A binder for this site has to cover a small greasy patch while also answering acidic, basic and neutral polar groups crowded around it. The target was a helix-turn-helix transcriptional regulator from Oscillospiraceae, a member of a family best known for binding DNA. The binder was a nanobody. All structures and binding outcomes described here were computed; none was measured at the bench.

Target sequence: MAVCYNKLWKLLIDRGLNKTQLCKEANITTNAMARLGRNEDVRVDVLVKICTVLNCTVDDILEIIPESDLQKRGSQG

Starting nanobody: DVQLQASGGGSVQAGGSLRLSCVASQNIDKFVTMGWYRQVPGSQRERVALIFRKSLNYAGSVEGRFTISRDNAKNSIYLQMNNLKPEDSAVYYCRADSRGSYWGQGTQVTVSS

This is the structural model for those sequences.
Amino acid sequence: MAVCYNKLWKLLIDRGLNKTQLCKEANITTNAMARLGRNEDVRVDVLVKICTVLNCTVDDILEIIPESDLQKRGSQG
Amino acid sequence: DVQLQASGGGSVQAGGSLRLSCVASQNIDKFVTMGWYRQVPGSQRERVALIFRKSLNYAGSVEGRFTISRDNAKNSIYLQMNNLKPEDSAVYYCRADSRGSYWGQGTQVTVSS
């Protein structure tokens, strides 16, 4: 089982936002954003900052899926 | 439930100005994003201007001519549209997002050459 952040990218698109705006407004590093784009682990405080500015929960931005499904979906950078 | 009331549309000649208003039924500081979209018949709605926290975002076709602003005391956002062109003719909708998305009714903007 692995983490997948596709829900986050879809939410940004639905809201007309981009990753640069999210980094700036959530005060997260570009390195943390790059890790999110690669479906890698991030510190929980990164998730808290994102959910705070987007007024959402962690369930709204990530899902836990089989690793085989993660390879099929790829990352959205 | 959130209700958005858009107003301020009308007919103007090219080069003219209009100011759109959108009043929310709830406190607007609770929204993640607020903004304006427009739609011509037969097309999908396109984003015109957006407020996200301290960031403002404009479609390239309106940048420098349109200004989005907000007034928290009046639970309102505005779109000041200057130097209007015929291609700006559309129905304009205000939108607000929190956990869900909310749309106002449209207001027609018609720009004649």

Numbering is sequential along each chain, not an antibody scheme. On the target, L17, V53 and L54 supplied the greasy surface, D14, E25 and D60 the acids, R15 and K24 the bases, and Q21 and N55 neutral polar groups. In the starting model, the binder's F52 covered L17, V53 and L54, its R53 paired with E25, and its R99 paired with D60. Each variant below was built on the best design so far.

The first variant combined R to L at position 53, K to F at position 54 and N to H at position 57, all in CDR2. R53 had formed a salt bridge with the target's E25 and lain against V53, while K54 and N57 made only slight contact. Together the edits appeared strongly detrimental to predicted binding, and the starting design was kept. The model gave no reliable placement for the new side chains. Leucine has no charge to offer E25, which may be part of the cost.

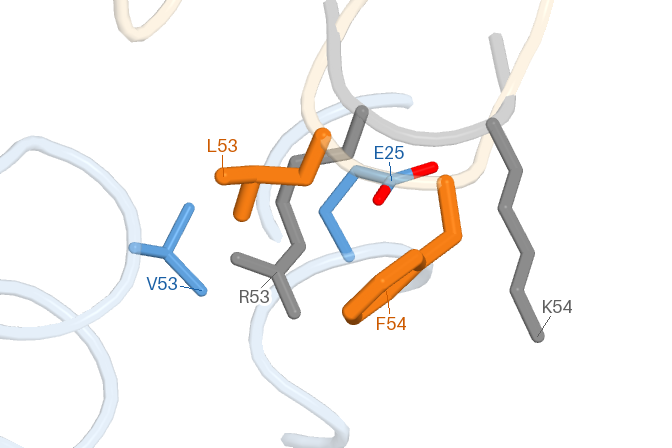
R to L at position 53 and K to F at position 54 near the target's E25 and V53, with old side chains in gray, new ones in orange and target residues in blue. Throughout, dashed lines are the polar contacts of just the one model drawn; the text goes by what most predictions agree on, which may be fewer bonds.

Another variant carried F to L at position 52, R to K at position 53 and R to S at position 99. F52 had spread over L17, Q21, E25, V53 and L54 of the target, and R53 and R99 had held salt bridges with E25 and D60. In our computational screen, this set was predicted to weaken binding, so the starting design stayed in place. The new contacts could not be modelled reliably. Serine cannot replace the charge pairing with D60, a likely loss, though the three edits were not separated.

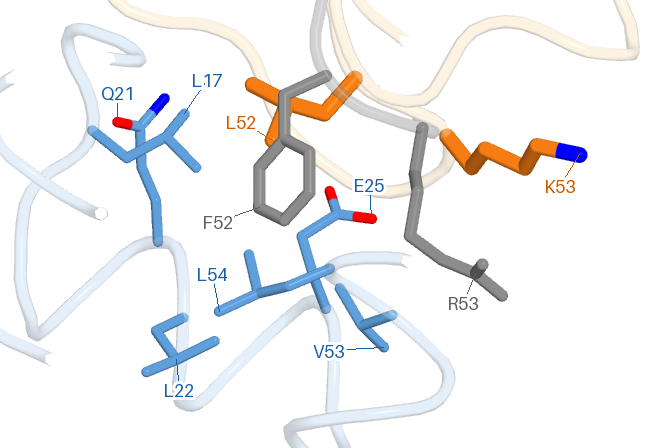
F to L at position 52 and R to K at position 53, beside the target's L17, Q21, E25, V53 and L54.

Next came T to V at position 33, L to Y at position 50 and D to Y at position 97. T33 had touched the target's L17, L50 had rested on G16, and D97 had only grazed R15. Bearing these substitutions, the binder was predicted to bind with essentially unchanged strength, and it was not carried forward. V33 still met L17, Y50 hydrogen-bonded to Q21, and Y97 lay against D14 and R15. The binder's R95, however, lost its hydrogen bond to the backbone of D14, so gains and losses may have cancelled.

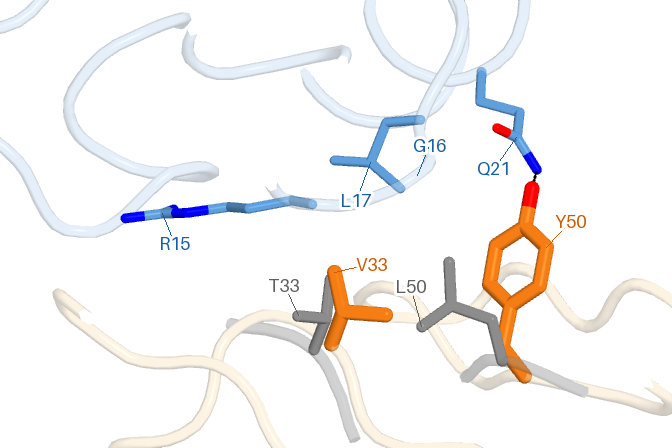
T to V at position 33 and L to Y at position 50, near the target's G16, L17 and Q21.

The following variant had V to A at position 32, L to V at position 50 and S to F at position 98. V32 had touched L54 and N55 of the target, L50 had rested on G16, and the backbone of S98 had hydrogen-bonded to R15. The combination was predicted to strengthen binding to the target, and it became the best design so far. A32 kept only L54, V50 made slight contact with R15 and L17, and F98 lay against N55. Elsewhere, the backbone of the binder's K30 gained a hydrogen bond to N55. The contacts do not show which edit helped.

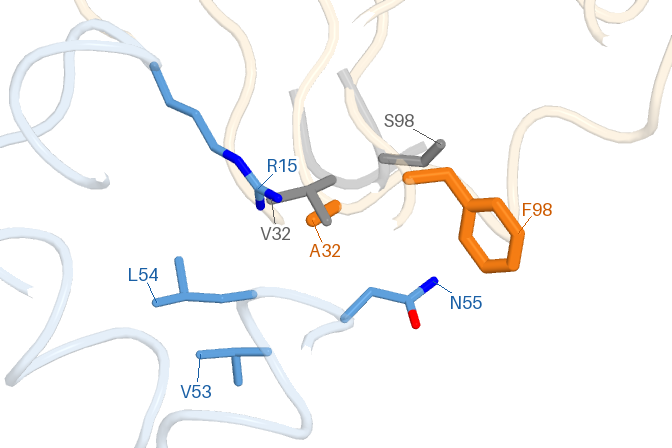
V to A at position 32 and S to F at position 98, near the target's R15, L54 and N55.

On that background, V to L at position 50, S to Y at position 55 and F to S at position 98 were tried together. V50 made slight contact, F98 lay against the target's N55, and S55 hydrogen-bonded to Q21 and, through its backbone, to E25. Once these edits were introduced, the binder became a weaker one by prediction, and it was set aside. Y55 hydrogen-bonded to E25 and S98 to N55, but the binder's T33 moved off L17 and its K54 came close to the target's K24. Repulsion between those two lysines may have contributed.

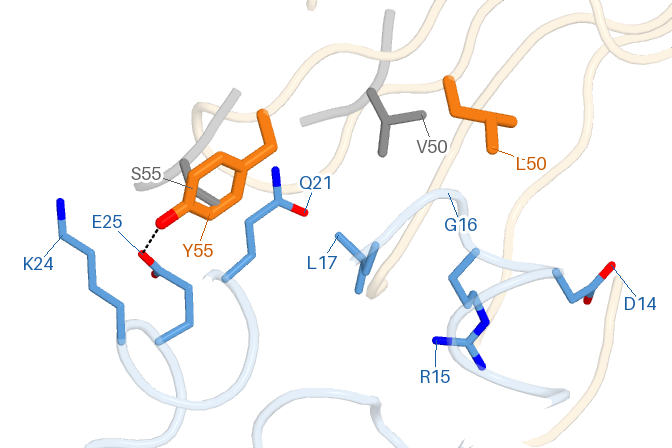
V to L at position 50 and S to Y at position 55, near the target's R15, Q21, K24 and E25.

A single edit followed: A to V at position 32, where A32 had touched the target's L54. Predicted affinity annotation (A to V at position 32): decline from the best design so far, which was kept. V32 reached both L54 and N55, but the backbone of K30 lost its hydrogen bond to N55 and R95 lost contact with D14. Those polar losses may have outweighed the extra greasy contact.

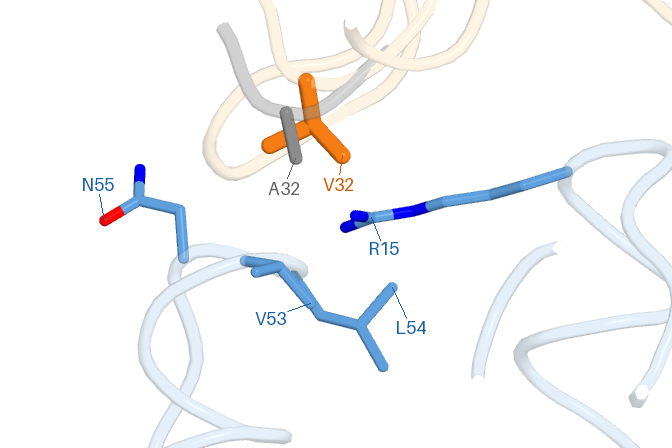
A to V at position 32, near the target's L54 and N55.

F to Y at position 52, S to L at position 55 and R to Y at position 95 were then combined. F52 covered the greasy patch, S55 hydrogen-bonded to Q21 and E25, and R95 formed a salt bridge with the target's D14 as well as a hydrogen bond to its backbone. This set appeared severely detrimental to predicted binding and was dropped. No dependable new interface emerged. Tyrosine at 95 lacks the positive charge that had faced D14, one plausible cause among the three edits.

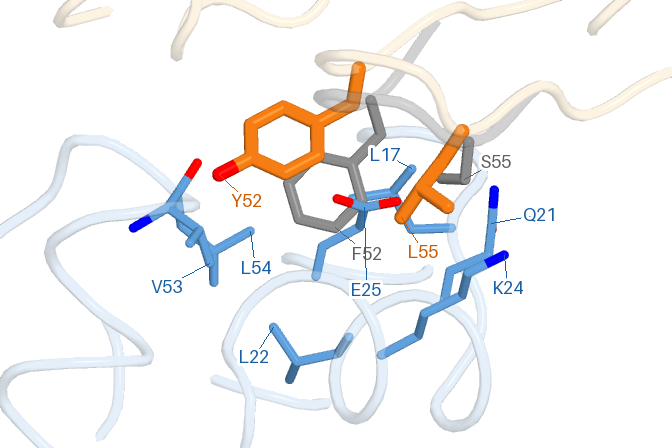
F to Y at position 52 and S to L at position 55, laid onto the earlier design's pose beside the target's L17, Q21, E25, V53 and L54.

Another variant joined F to L at position 52, S to T at position 55 and N to R at position 57. F52 and S55 had the contacts just described, and N57 hydrogen-bonded to Q21 and to the backbone of G16. In our computational screen, the combination was predicted to weaken binding, and the best design so far stood. T55 hydrogen-bonded to Q21 and E25, and R57 kept its bond to the G16 backbone but lost the one to Q21. L52 touched only L17 and E25; being smaller and not aromatic, it probably covered the greasy patch less well.

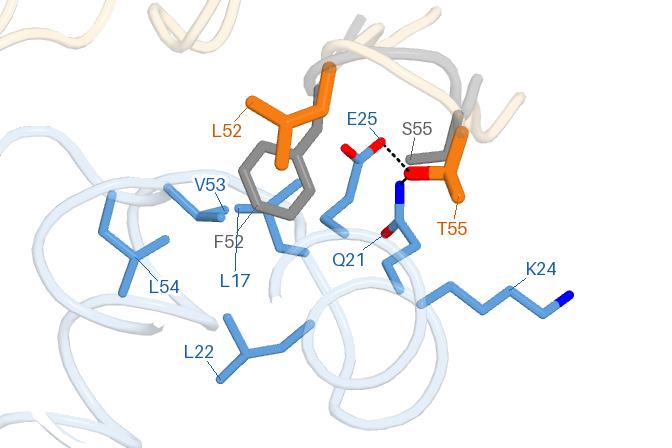
F to L at position 52 and S to T at position 55, beside the target's L17, Q21, E25, V53 and L54.

T to Q at position 33, S to T at position 55 and R to Y at position 95 formed the next set. T33 touched the target's L17, S55 bonded to Q21 and E25, and R95 paired with D14. Bearing these substitutions, the binder was predicted to bind far less strongly, and it was not kept. The altered contacts could not be placed with confidence. Loss of the positive charge at 95 again offers a partial explanation.

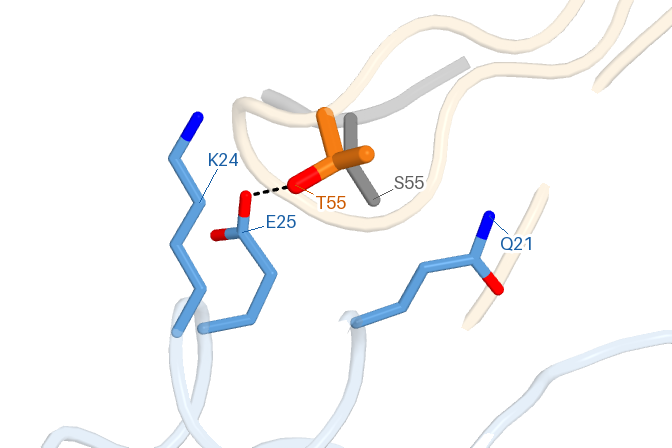
S to T at position 55, near the target's Q21, K24 and E25.

Three glycines came next: A to G at position 32, D to G at position 97 and R to G at position 99. A32 touched L54 of the target, D97 lay against R15 but close to the like-charged D14, and R99 shared a backbone-to-backbone hydrogen bond with N55. The set was predicted to weaken binding to the target greatly, so the earlier design remained. The model offered no trustworthy new contacts. Glycine has no side chain to cover or pair with anything, which may explain much of the loss.

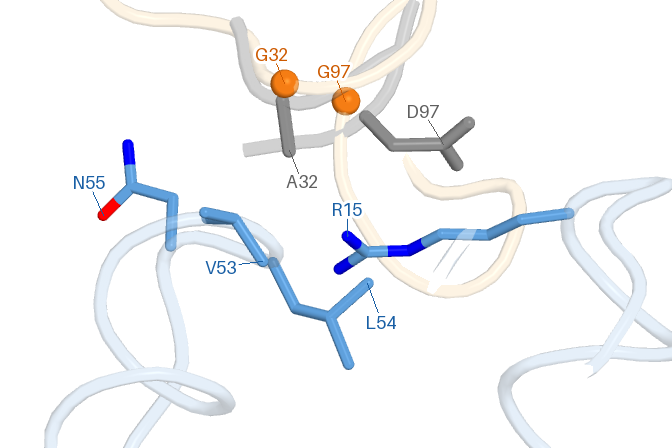
A to G at position 32 and D to G at position 97, laid onto the earlier design's pose near the target's R15, L54 and N55.

F to S at position 98 was then tested alone; F98 had rested on the target's N55. Once this edit was introduced, the binder became a tighter one by prediction, and it was carried forward as the best design so far. S98 hydrogen-bonded to N55, and its backbone bonded to R15. The backbone of the binder's L56 also gained a hydrogen bond to Q21. A small polar side chain probably suits N55 better than a bulky greasy one.

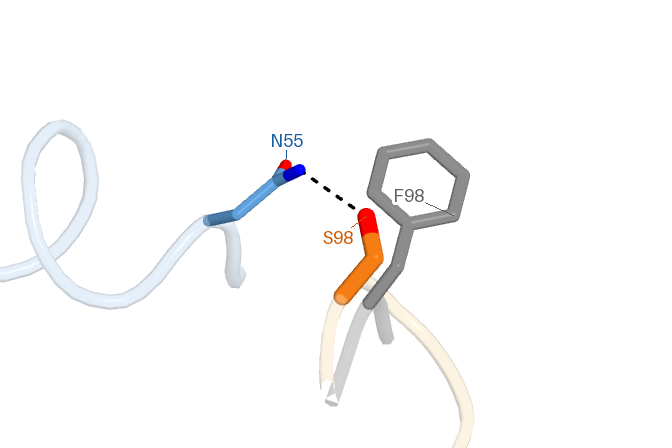
F to S at position 98, facing the target's N55.

Onto this design went N to L at position 57, D to E at position 97 and S to T at position 98. N57 hydrogen-bonded to Q21 and the G16 backbone of the target, D97 lay against R15, and S98 bonded to N55 and R15. Predicted affinity annotation (all three edits): steep decline from the best design so far, which was retained. T98 kept the bonds of S98, and E97 formed a salt bridge with R15 but sat close to D14. L57 touched L17 and Q21, yet leucine cannot hydrogen-bond through its side chain, a likely part of the loss.

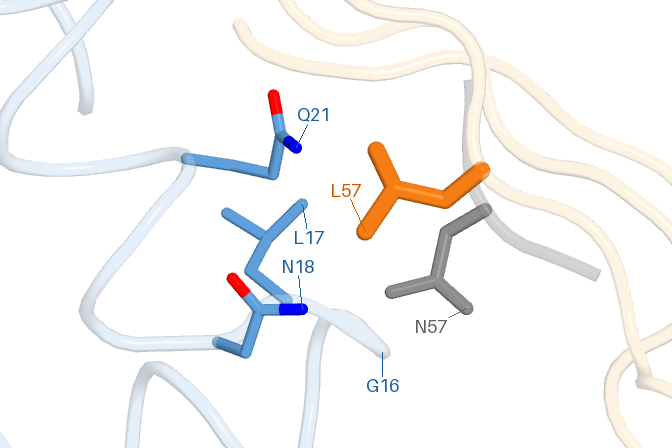
N to L at position 57, near the target's G16, L17 and Q21.

A to V at position 32 was tried alone again, now with S98 present; A32 still touched the target's L54. The edit appeared detrimental to predicted binding, and A32 was kept. V32 reached L54 and N55, and R53 gained a salt bridge with E25. Against that, the backbones of K30 and L56 lost their hydrogen bonds to N55 and Q21, which may have cost more than was gained.

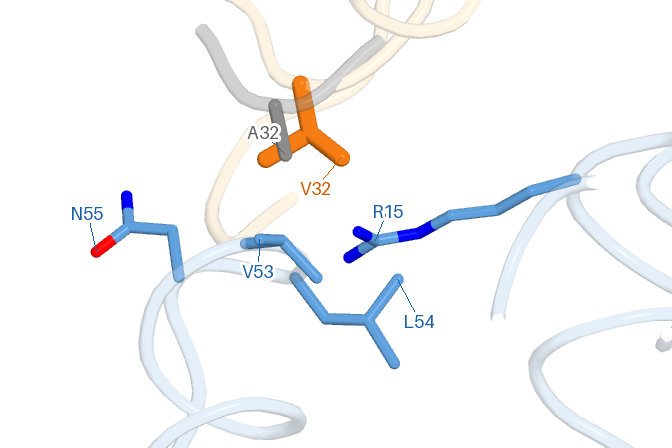
A to V at position 32 in the S98 background, near the target's L54 and N55.

D to E at position 97 was also isolated, starting from a D97 that lay against the target's R15. In our computational screen, this edit was predicted to weaken binding, so D97 stayed. E97 did form a salt bridge with R15, but its acid also came close to the target's D14. Repulsion between the two negative charges is a reasonable explanation.

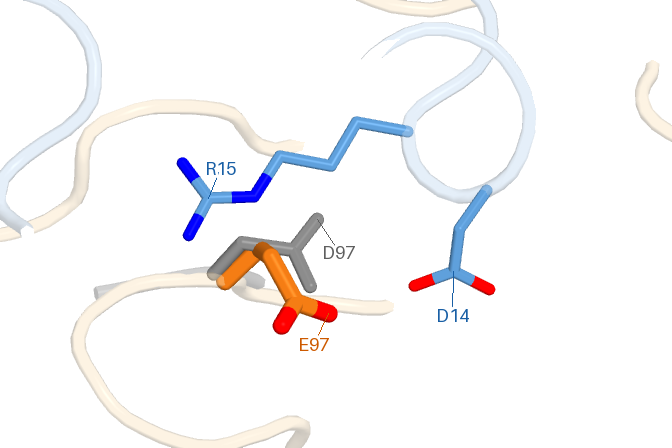
D to E at position 97, near the target's D14 and R15.

The next variant combined A to V at position 32, S to Y at position 55 and R to K at position 95. A32 touched the target's L54, S55 bonded to E25 and lay against Q21, and R95 paired with D14 and bonded to its backbone. Bearing these substitutions, the binder was predicted to bind the target more strongly, and it became the best design so far. V32 kept L54, Y55 kept Q21 and a hydrogen bond to E25, and K95 kept the bond to the D14 backbone. Tyrosine's combination of aromatic surface and polar hydroxyl may have suited this spot, though the edits were not separated.

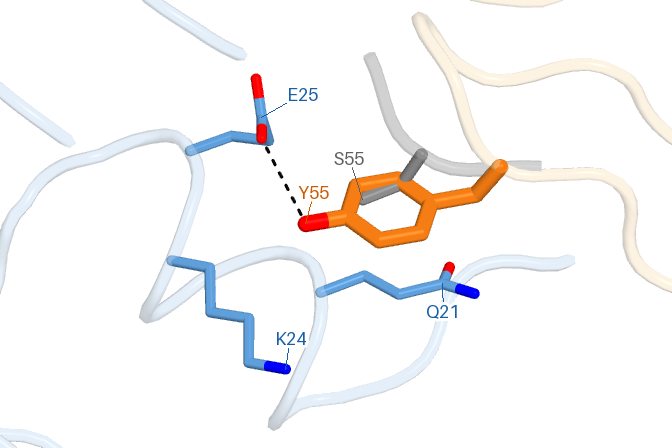
S to Y at position 55, near the target's Q21, K24 and E25.

R to K at position 53, S to Q at position 98 and R to N at position 99 were then introduced together. R53 and R99 held salt bridges with the target's E25 and D60, and S98 bonded to N55 and R15. The set was predicted to weaken binding to the target, and the best design so far was unchanged. K53 still touched E25 but without the salt bridge, Q98 kept only its backbone bond to R15, and N99 bonded to N55 instead of pairing with D60. Fewer charge pairs probably meant a poorer match.

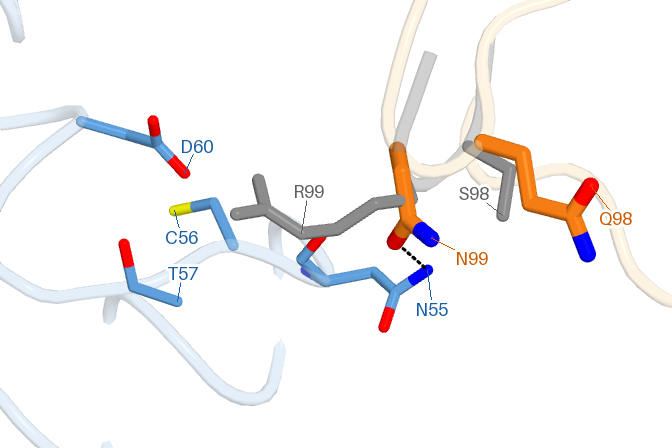
S to Q at position 98 and R to N at position 99, near the target's N55 and D60.

T to I at position 33, V to T at position 50 and R to M at position 53 made up another variant. T33 touched the target's L17, V50 made slight contact with R15 and G16, and R53 paired with E25. Once these edits were introduced, the binder became a much weaker one by prediction, and it was rejected. Its contacts could not be modelled reliably. Methionine carries no charge to pair with E25, a probable contributor.

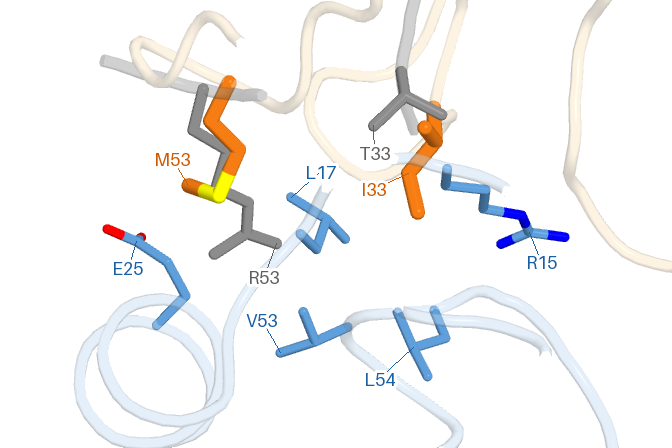
T to I at position 33 and R to M at position 53, near the target's L17, E25 and V53.

The overall best was therefore the variant that brought in V32, Y55 and K95. It was predicted to bind far better than the starting design, from which it differed by L to V at position 50, S to Y at position 55 and R to K at position 95; positions 32 and 98 had returned to their original residues.

Final nanobody: DVQLQASGGGSVQAGGSLRLSCVASQNIDKFVTMGWYRQVPGSQRERVAVIFRKYLNYAGSVEGRFTISRDNAKNSIYLQMNNLKPEDSAVYYCKADSRGSYWGQGTQVTVSS

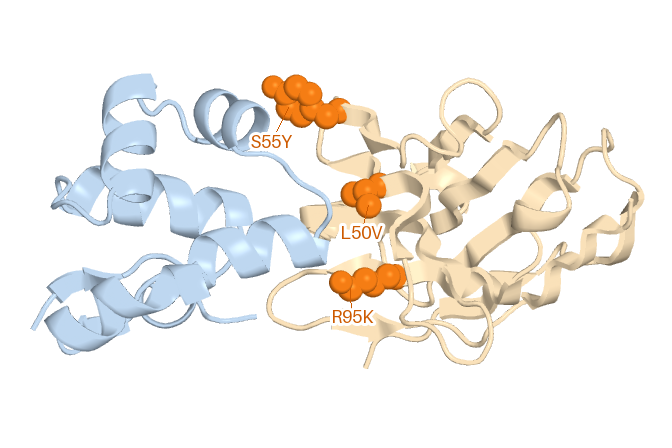
The whole final complex, with the target in pale blue, the binder in pale orange and the side chains that differ from the start as orange spheres.

The predictions favor a binder that sets an aromatic, fully greasy side chain at 52 over the target's L17 and V53. Leucine and tyrosine there appeared only in losing sets, never alone. They also favor arginine at 53 for E25 and at 99 for D60; every replacement lost, though always alongside other edits. Position 95 seems to want a positive charge near D14, since lysine was accepted in a winning set and tyrosine was not in either of its trials. Asparagine at 57 is worth keeping for its hydrogen bonds to Q21 and the G16 backbone.

The isolated edits give firmer guidance. Serine beat phenylalanine at 98 beside N55, and aspartate beat glutamate at 97, between R15 and D14. Position 32 depends on context: valine lost to alanine twice on its own, yet belongs to the final design. Tyrosine at 55 is promising but unproven, having appeared in one losing set and one winning set. For this target, the things to avoid are uncharged side chains opposite E25 and D60, an acid that crowds D14, and greasy bulk against N55.